# An antibody Fv against the CobW C-terminal domain of zinc-regulated GTPase metalloprotein activator 1B

The starting design is an antibody Fv that sits across the strands and adjoining loops of its target, the CobW C-terminal domain of human zinc-regulated GTPase metalloprotein activator 1B. All structures and rankings here come from computed interfaces, with no experiment behind them.

Target sequence: IVTITFEVPGNAKEEHLNMFIQNLLWEKNVRNKDNHCMEVIRLKGLVSIKDKSQQVIVQGVHELYDLEETPVSWKDDTERTNRLVLLGRNLDKDILKQLFIATV

Starting design: VH: EVQLVQSGAEVKKPGASVKVSCKASGYIFTFFEIHWVRQAPGQGLEWIGGIDLDDGETYYRRKFQGRVTMTADTSTSTVYMELSSLRSEDTAVYYCARIFRNLLTDGKLSFYWGQGTLVTVSS VL: DVQVTQSPSSLSASVGDRVTITCRSSQSLLNSFGNNGLSWYLHKPGKAPQLLIYDASSRAYGVPDRFSGSGSGTDFTLTISSLQPEDFATYYCLQVLDPLLTFGQGTKVEIK

The two are predicted to dock like this:
């Protein structure tokens, strides 16, 4: 079991973000370099969703996930960044980061 | 959406124990901390302690160490705060609150609170 | 243990007045992320506390512009630029740097 953390600047498109999460938690079709399925046990994120001024919490455990808009606003003159923390087995940070970058 | 619903008012005698519940809904229970805060009549807000539902770790104010126990039932998404050896000074409204911890700043905020539970300790 | 001390304990003011409340911490609340772990809450009898300011100076969503927070390290200020009828309440600072959270003693803002 490993924990990986990464940051990605930019604004995620909500539909793409949902697909990213669903592929990890529901479809379980994301594989590492050794062609083993990455098993995500827990997912935590603080993300910027396109066209939203508020920070959004991403939470996932097993097949359950949620996106929660918070009363915390992004600051106007600061580049927004997304931070994800994933706990699981067979995780590959570079692959997961690239997949998340594709949602931006 | 996110709700914290507490159990009803309690009347207890000195020396007894009270167990207040806080049922969470509208979010994934194990990803947040639940903390407890009270206000006695004519007094300010007082932090009692909290429980990290990810690992079950508890944090208690030294004043309450040995008298307070916080537990959780993940199957019902409910946190309990039990306070023992009650004294008249423990008469207060008790609040549960969900702590949001910002991953980018490490700041902690509480914008979801239970409705409060009045505990009265009288002889 | 981190102690936080508010000043004043109470004040009387009229609608339209500028109100300033201070909070002093026994140690710096600046964390390794460069963020101050200090919040301001409003509390009215019979209601749960309401978050006003987090991270020392950031307004929570929906909080009117008349509320502002400032300060860093050990000294912090909540300012209400033009007091409104709904602002008569007790205000608390809360330090959140230490896992054992600490409220200030509170400042009761009363109608003059």

Binder residues are marked HC (heavy chain) or LC (light chain), and unmarked residues belong to the target. Numbering runs sequentially along each chain.

The heavy chain makes most of the contacts. Its CDR-H1 loop rests on strand residues around Q59, while CDR-H3 covers L46 and reaches toward W74. HC D54 forms salt bridges with R42 and K44, HC R98 pairs with E68, and HC N102 hydrogen-bonds to Q55. The light chain meets the loop residues Q54, P71 and V72. Each variant is built on and compared with the reference, the best design so far, which is initially the starting design.

1. What does HC F100I, in CDR-H3, do to the design? The variant ranks far lower and is dropped. HC F100 lies against L46 and I57, a hydrophobic patch on the strands, whereas with isoleucine the binder cannot be placed reliably. Isoleucine is also nonpolar, so the patch probably needs the reach and flat face of the ring.

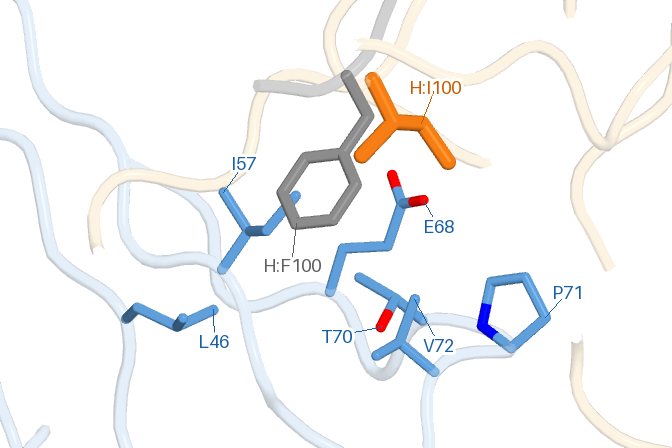
HC F100I near L46, I57 and P71, with the old side chain in gray, the new one in orange and target residues in blue. The close-ups each come from a single predicted structure, whose polar contacts are dashed; the description keeps to bonds found in a majority of the models.

2. How does HC L104T, in the same loop, compare? Predicted affinity is far lower, so leucine stays. HC L104 nestles among L46, W74, T81 and R83, and the threonine variant has no dependable binding arrangement. A shorter side chain bearing a hydroxyl would plausibly underfill this site and put a polar group against greasy surfaces.

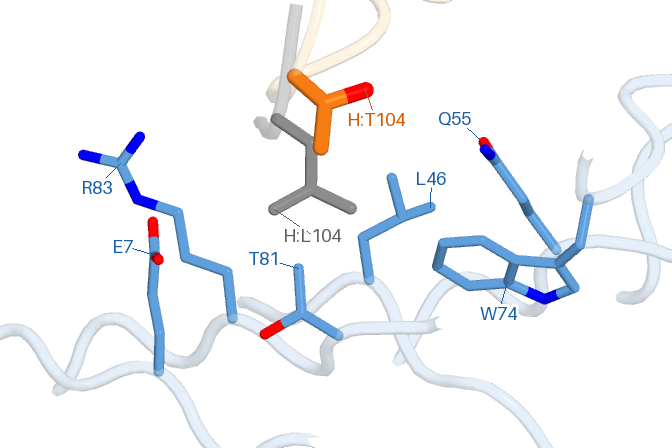
HC L104T with L46, W74, T81 and R83.

3. What follows from HC F32T, in CDR-H1? This variant is expected to be a much weaker binder and is set aside. The phenylalanine leans on I57, which HC F100 also covers, and after the replacement the position of the Fv is uncertain. Threonine is probably too small to cover I57, and the ring may also support the shape of its own loop.

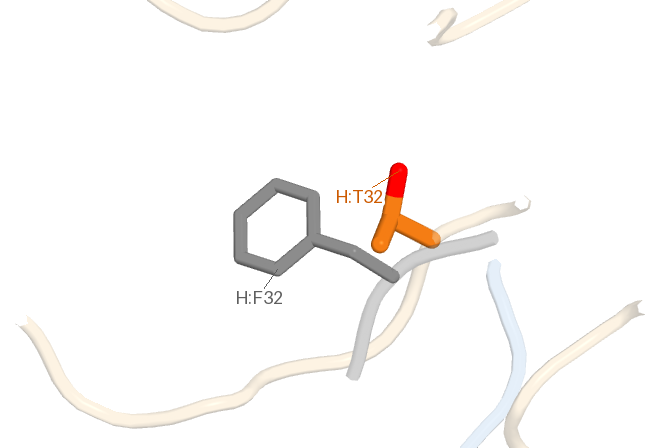
HC F32T, with the earlier binder superimposed on the new pose.

4. Where does HC F111Y, in CDR-H3, rank? It comes out about level with the reference, which is retained. Phenylalanine contacts P71; tyrosine keeps that contact, reaches T70 and hydrogen-bonds to E68. Elsewhere, HC D54 settles against R42, HC F100 against T70 and HC L109 against V72. These additions bring no clear benefit, perhaps because the hydrogen bond only repays the cost of stripping water from its partners.

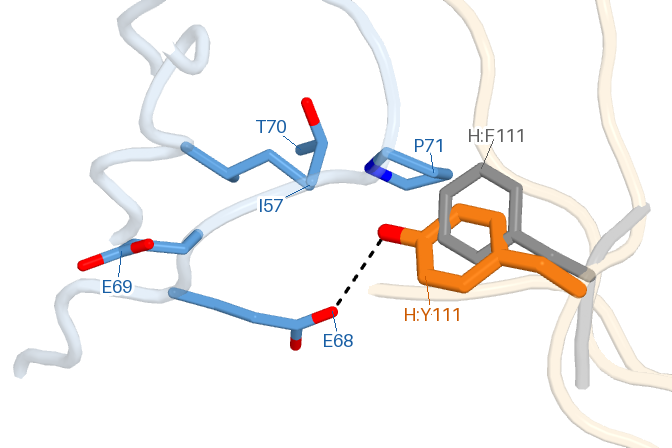
HC F111Y with E68, T70 and P71.

5. What is the effect of LC Y61S, in CDR-L2? Predicted affinity hardly moves, and tyrosine stays. Serine gives up Q54 but still touches P71 and preserves the backbone-to-backbone hydrogen bond with it. HC F31 also gains contact with Y65 and D66, and HC D54 packs against R42. A main-chain bond needs no aromatic ring, which may explain the tolerance.

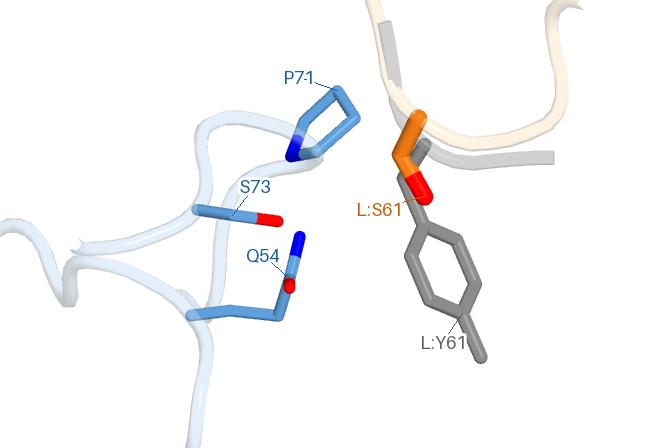
LC Y61S beside Q54, P71 and S73.

6. How does the design respond to HC I28S, in CDR-H1? The replacement is expected to hurt and is not kept. Isoleucine lies across Q59, L64 and Y65, while the serine variant yields no trustworthy model of the complex. A small polar side chain presumably leaves this partly hydrophobic surface uncovered.

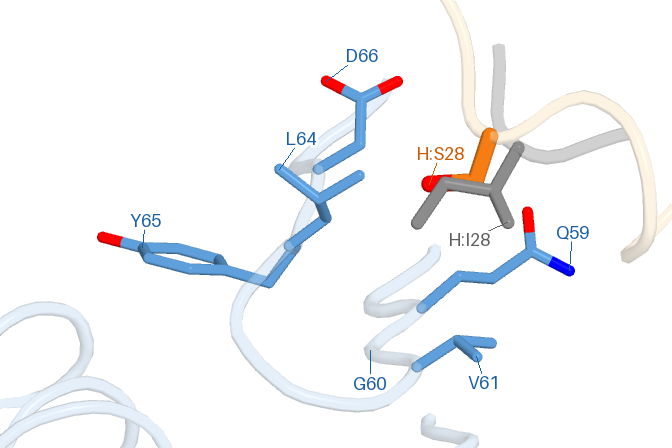
HC I28S with Q59, L64 and Y65.

7. What happens with LC S58Q, in CDR-L2? The ranking is about the same, so the reference stands. Serine only grazes K75, and the longer glutamine does no more, although HC D54 gains packing against R42 elsewhere. At this edge of the interface, either polar side chain probably faces mostly water.

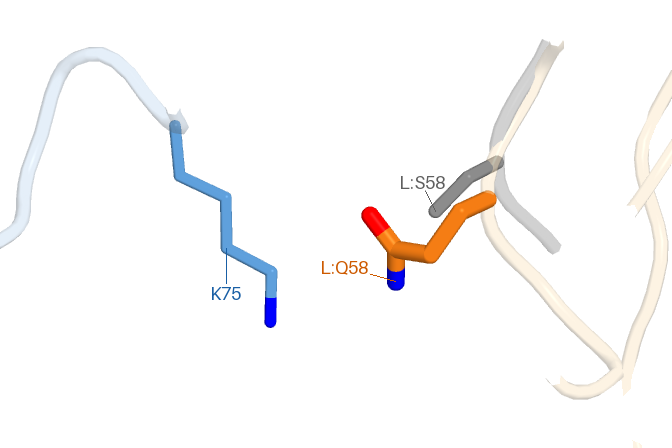
LC S58Q near K75.

8. How does LC A60V, also in CDR-L2, fare? Predicted affinity increases, and this variant becomes the reference. Alanine scarcely reaches P71, whereas valine rests against it. The extra methyl groups seem to close a small gap beside the nonpolar proline ring without burying any polar atom.

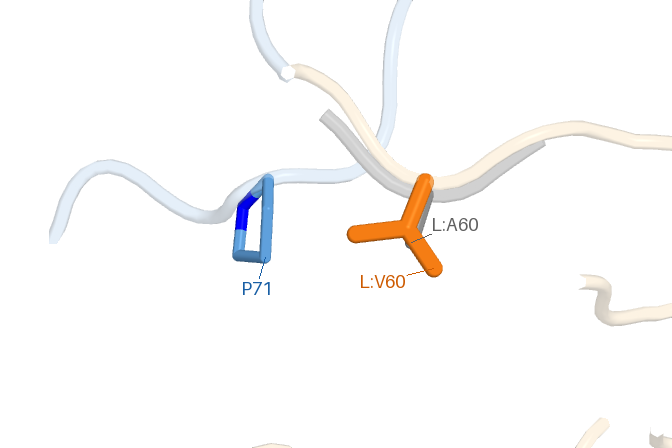
LC A60V next to P71.

9. With LC A60V in place, what does HC D54E do in CDR-H2? It ranks higher and is carried forward. In the current reference, the aspartate forms a salt bridge with R42 alone, without the link to K44 seen at the start. Glutamate bridges to both, and a backbone hydrogen bond appears between HC T30 and R42. The charge is unchanged, so the likely advantage is an extra methylene that brings the carboxylate within easier reach of the basic pair.

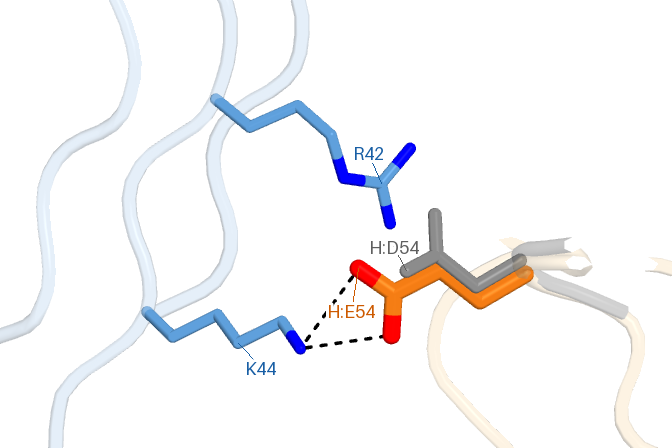
HC D54E with R42 and K44.

10. What comes of HC L103Y, in CDR-H3? Predicted affinity decreases sharply, and leucine is retained. Leucine lies along K44, G45 and L46. Tyrosine touches and hydrogen-bonds to K44 and makes a backbone hydrogen bond with R83, but leaves G45 and L46. LC Y54 gains a hydrogen bond to the S73 backbone, while HC I28 loses its packing and backbone bond with Q59, and HC T30 loses its backbone bond with R42. The ring seems to fit poorly over the glycine and to disturb CDR-H1.

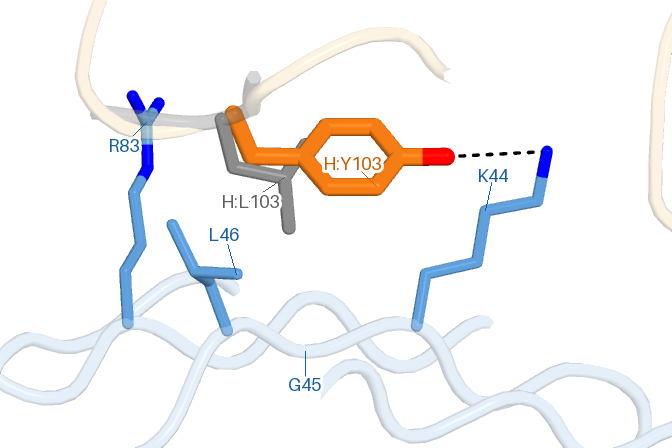
HC L103Y with K44, G45, L46 and R83.

11. How does HC F111Y behave alongside LC A60V and HC D54E? It is again expected to make little difference and is not adopted. Phenylalanine now contacts P71 and V72; tyrosine keeps P71 and trades V72 for a hydrogen bond to E68. HC L109 picks up V72 and HC I28 picks up D66, but HC F100 loses L46. The gains and losses may simply cancel.

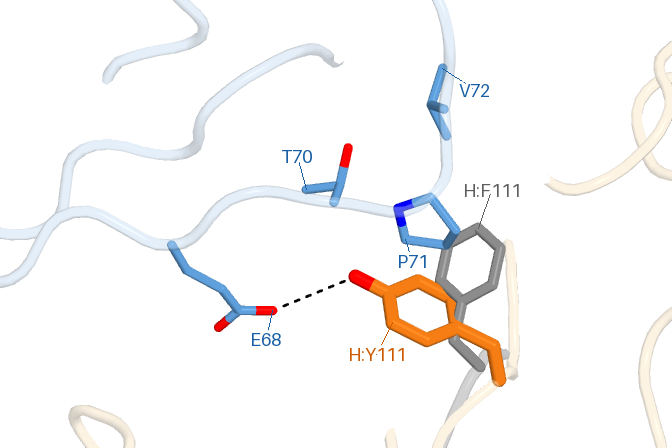
HC F111Y with E68, T70, P71 and V72.

12. What does HC G107L, in CDR-H3, change? The variant is expected to be a stronger binder and takes over as the reference. Neither glycine nor leucine makes a lasting contact with the target, so the contacts do not explain the result. Replacing a flexible glycine might steady the loop that carries HC L103 and HC L104, but that is conjecture.

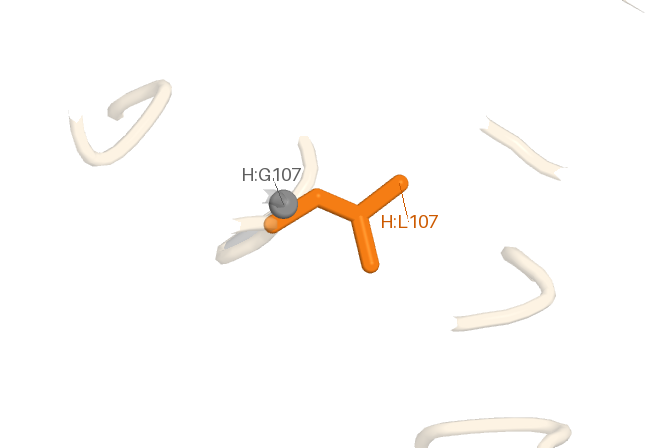
HC G107L in close-up.

13. Where does HC F31I, in CDR-H1, place the design? It ranks roughly even with the reference, and phenylalanine stays. Isoleucine keeps K44, Q59, G60 and V61 but no longer reaches R42 or L43. HC I28 gains contact with V61 and D66 while losing its backbone hydrogen bond with Q59, and HC L103 gains a backbone bond with R83. A sizeable aliphatic side chain appears sufficient to cover the middle of this patch.

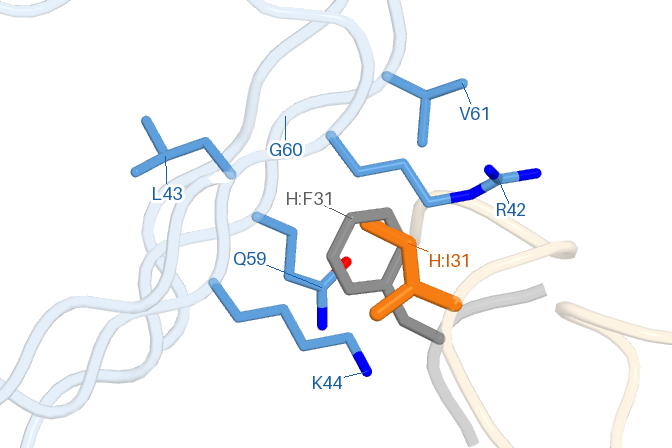
HC F31I with R42, L43, K44, Q59, G60 and V61.

14. How does the framework replacement LC Y54M turn out? Predicted affinity is essentially unchanged, so the reference holds. Methionine lies against V72, as tyrosine does. Meanwhile HC I28 reaches D66, and HC L103 adds contact with V85 and a backbone hydrogen bond with R83. V72 seems to need only a nonpolar neighbour, which either side chain supplies.

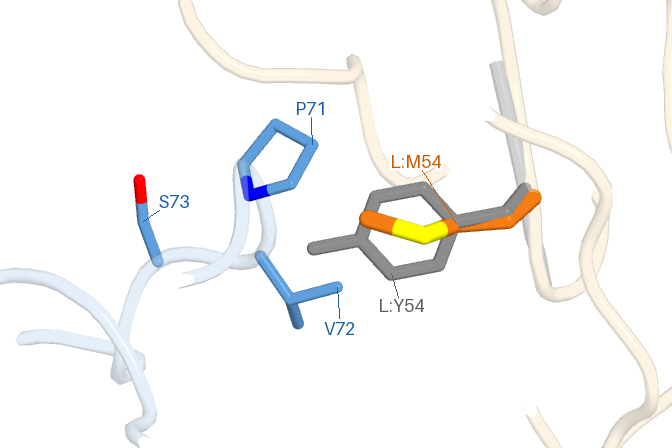
LC Y54M beside P71, V72 and S73.

15. What is the result of HC L103W, in CDR-H3? This variant ranks lower and is discarded. Tryptophan keeps leucine's contacts with K44, G45 and L46 and extends to R83, L84 and V85. However, the neighbouring HC L104 loses T81, and HC I28 loses its backbone hydrogen bond with Q59 while gaining D66. The bulky indole may win its wider footprint by pushing other parts of the binder out of position.

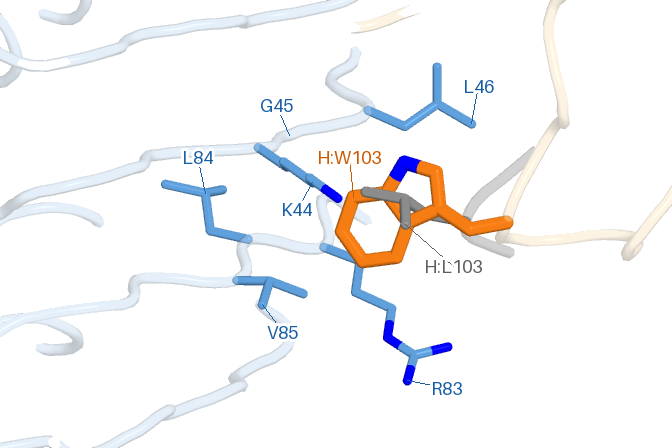
HC L103W with K44, G45, L46, R83, L84 and V85.

16. How does HC L103Y compare now that the loop carries HC G107L? Predicted affinity is lower, by a smaller margin than in variant 10, and leucine stays. Tyrosine again abandons G45 and L46, keeps K44 with an added hydrogen bond, and makes a backbone bond with R83; here it also touches V85. The backbone bond between HC I28 and Q59 disappears, as in each aromatic replacement at this position, suggesting that a large ring alters how the Fv sits.

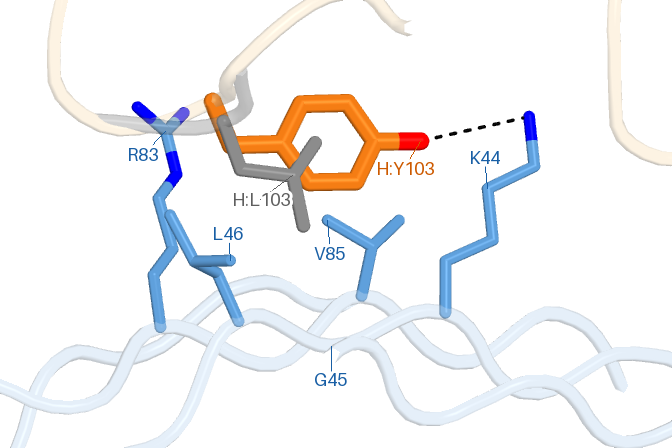
HC L103Y with K44, G45, L46, R83 and V85.

17. What does HC I28Q do in CDR-H1? The variant ranks about the same, and isoleucine is retained. Isoleucine contacts Q59, L64 and Y65 and has a backbone hydrogen bond with Q59, whereas glutamine merely brushes L64 and D66. HC F31 gains D66 but loses R42 and K44, and HC F32 loses Q59. These thinner contacts do not account for the level ranking. Given the result with serine, side-chain size may matter more here than hydrophobicity.

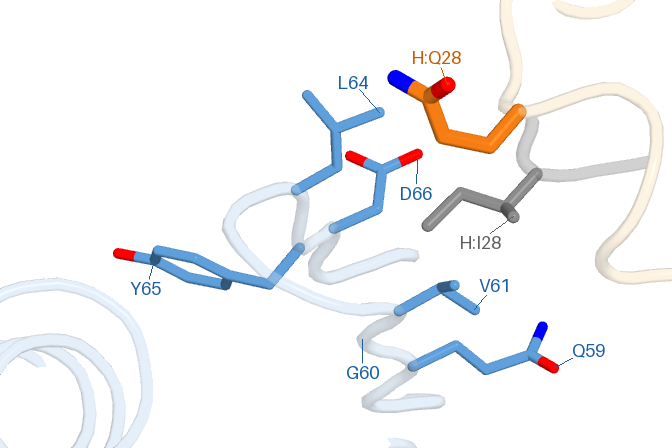
HC I28Q with Q59, L64, Y65 and D66.

The best design overall is variant 12, which combines LC A60V, HC D54E and HC G107L. It ranks far higher than the starting design, and its interface is predicted with confidence.

Final design: VH: EVQLVQSGAEVKKPGASVKVSCKASGYIFTFFEIHWVRQAPGQGLEWIGGIDLEDGETYYRRKFQGRVTMTADTSTSTVYMELSSLRSEDTAVYYCARIFRNLLTDLKLSFYWGQGTLVTVSS VL: DVQVTQSPSSLSASVGDRVTITCRSSQSLLNSFGNNGLSWYLHKPGKAPQLLIYDASSRVYGVPDRFSGSGSGTDFTLTISSLQPEDFATYYCLQVLDPLLTFGQGTKVEIK

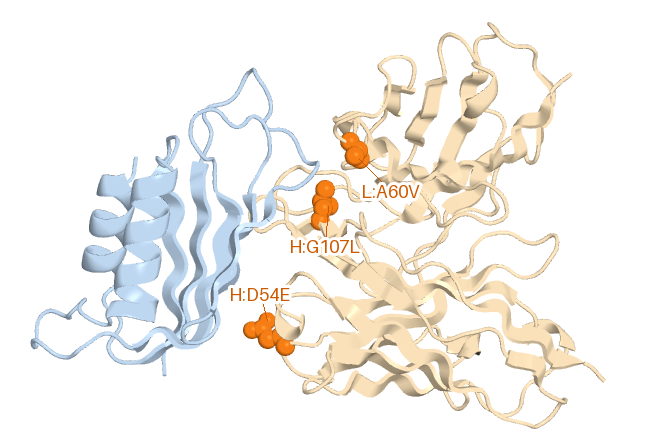
The whole final complex, with the target in pale blue, the binder in pale orange and the side chains that differ from the start as orange spheres.

For this target, the predictions favor a heavy chain that lays well-fitted hydrophobic side chains across the strands. The core calls for aromatic rings at HC F32 and HC F100 around I57, leucine at HC L103 along K44, G45 and L46, and leucine at HC L104 beside W74. HC F31 covers the surface around G60 and V61, where isoleucine serves about equally well.

Around that core, they favor the longer acid at HC E54 for R42 and K44, and a compact nonpolar side chain at LC V60 for P71. HC L107 is preferred to glycine despite having no steady target contact. The links from HC R98 to E68 and from HC N102 to Q55 persist, although no variant tests them. There is latitude at LC Y54, LC S58, LC Y61 and HC F111, at least for the replacements tried, and HC I28 tolerates glutamine.

The predictions argue against shrinking HC F32, HC F100 or HC L104, cutting HC I28 down to serine, or putting a large aromatic ring at HC L103. Extra contacts and hydrogen bonds do not by themselves raise predicted affinity, so each is best weighed against what it displaces elsewhere in the interface.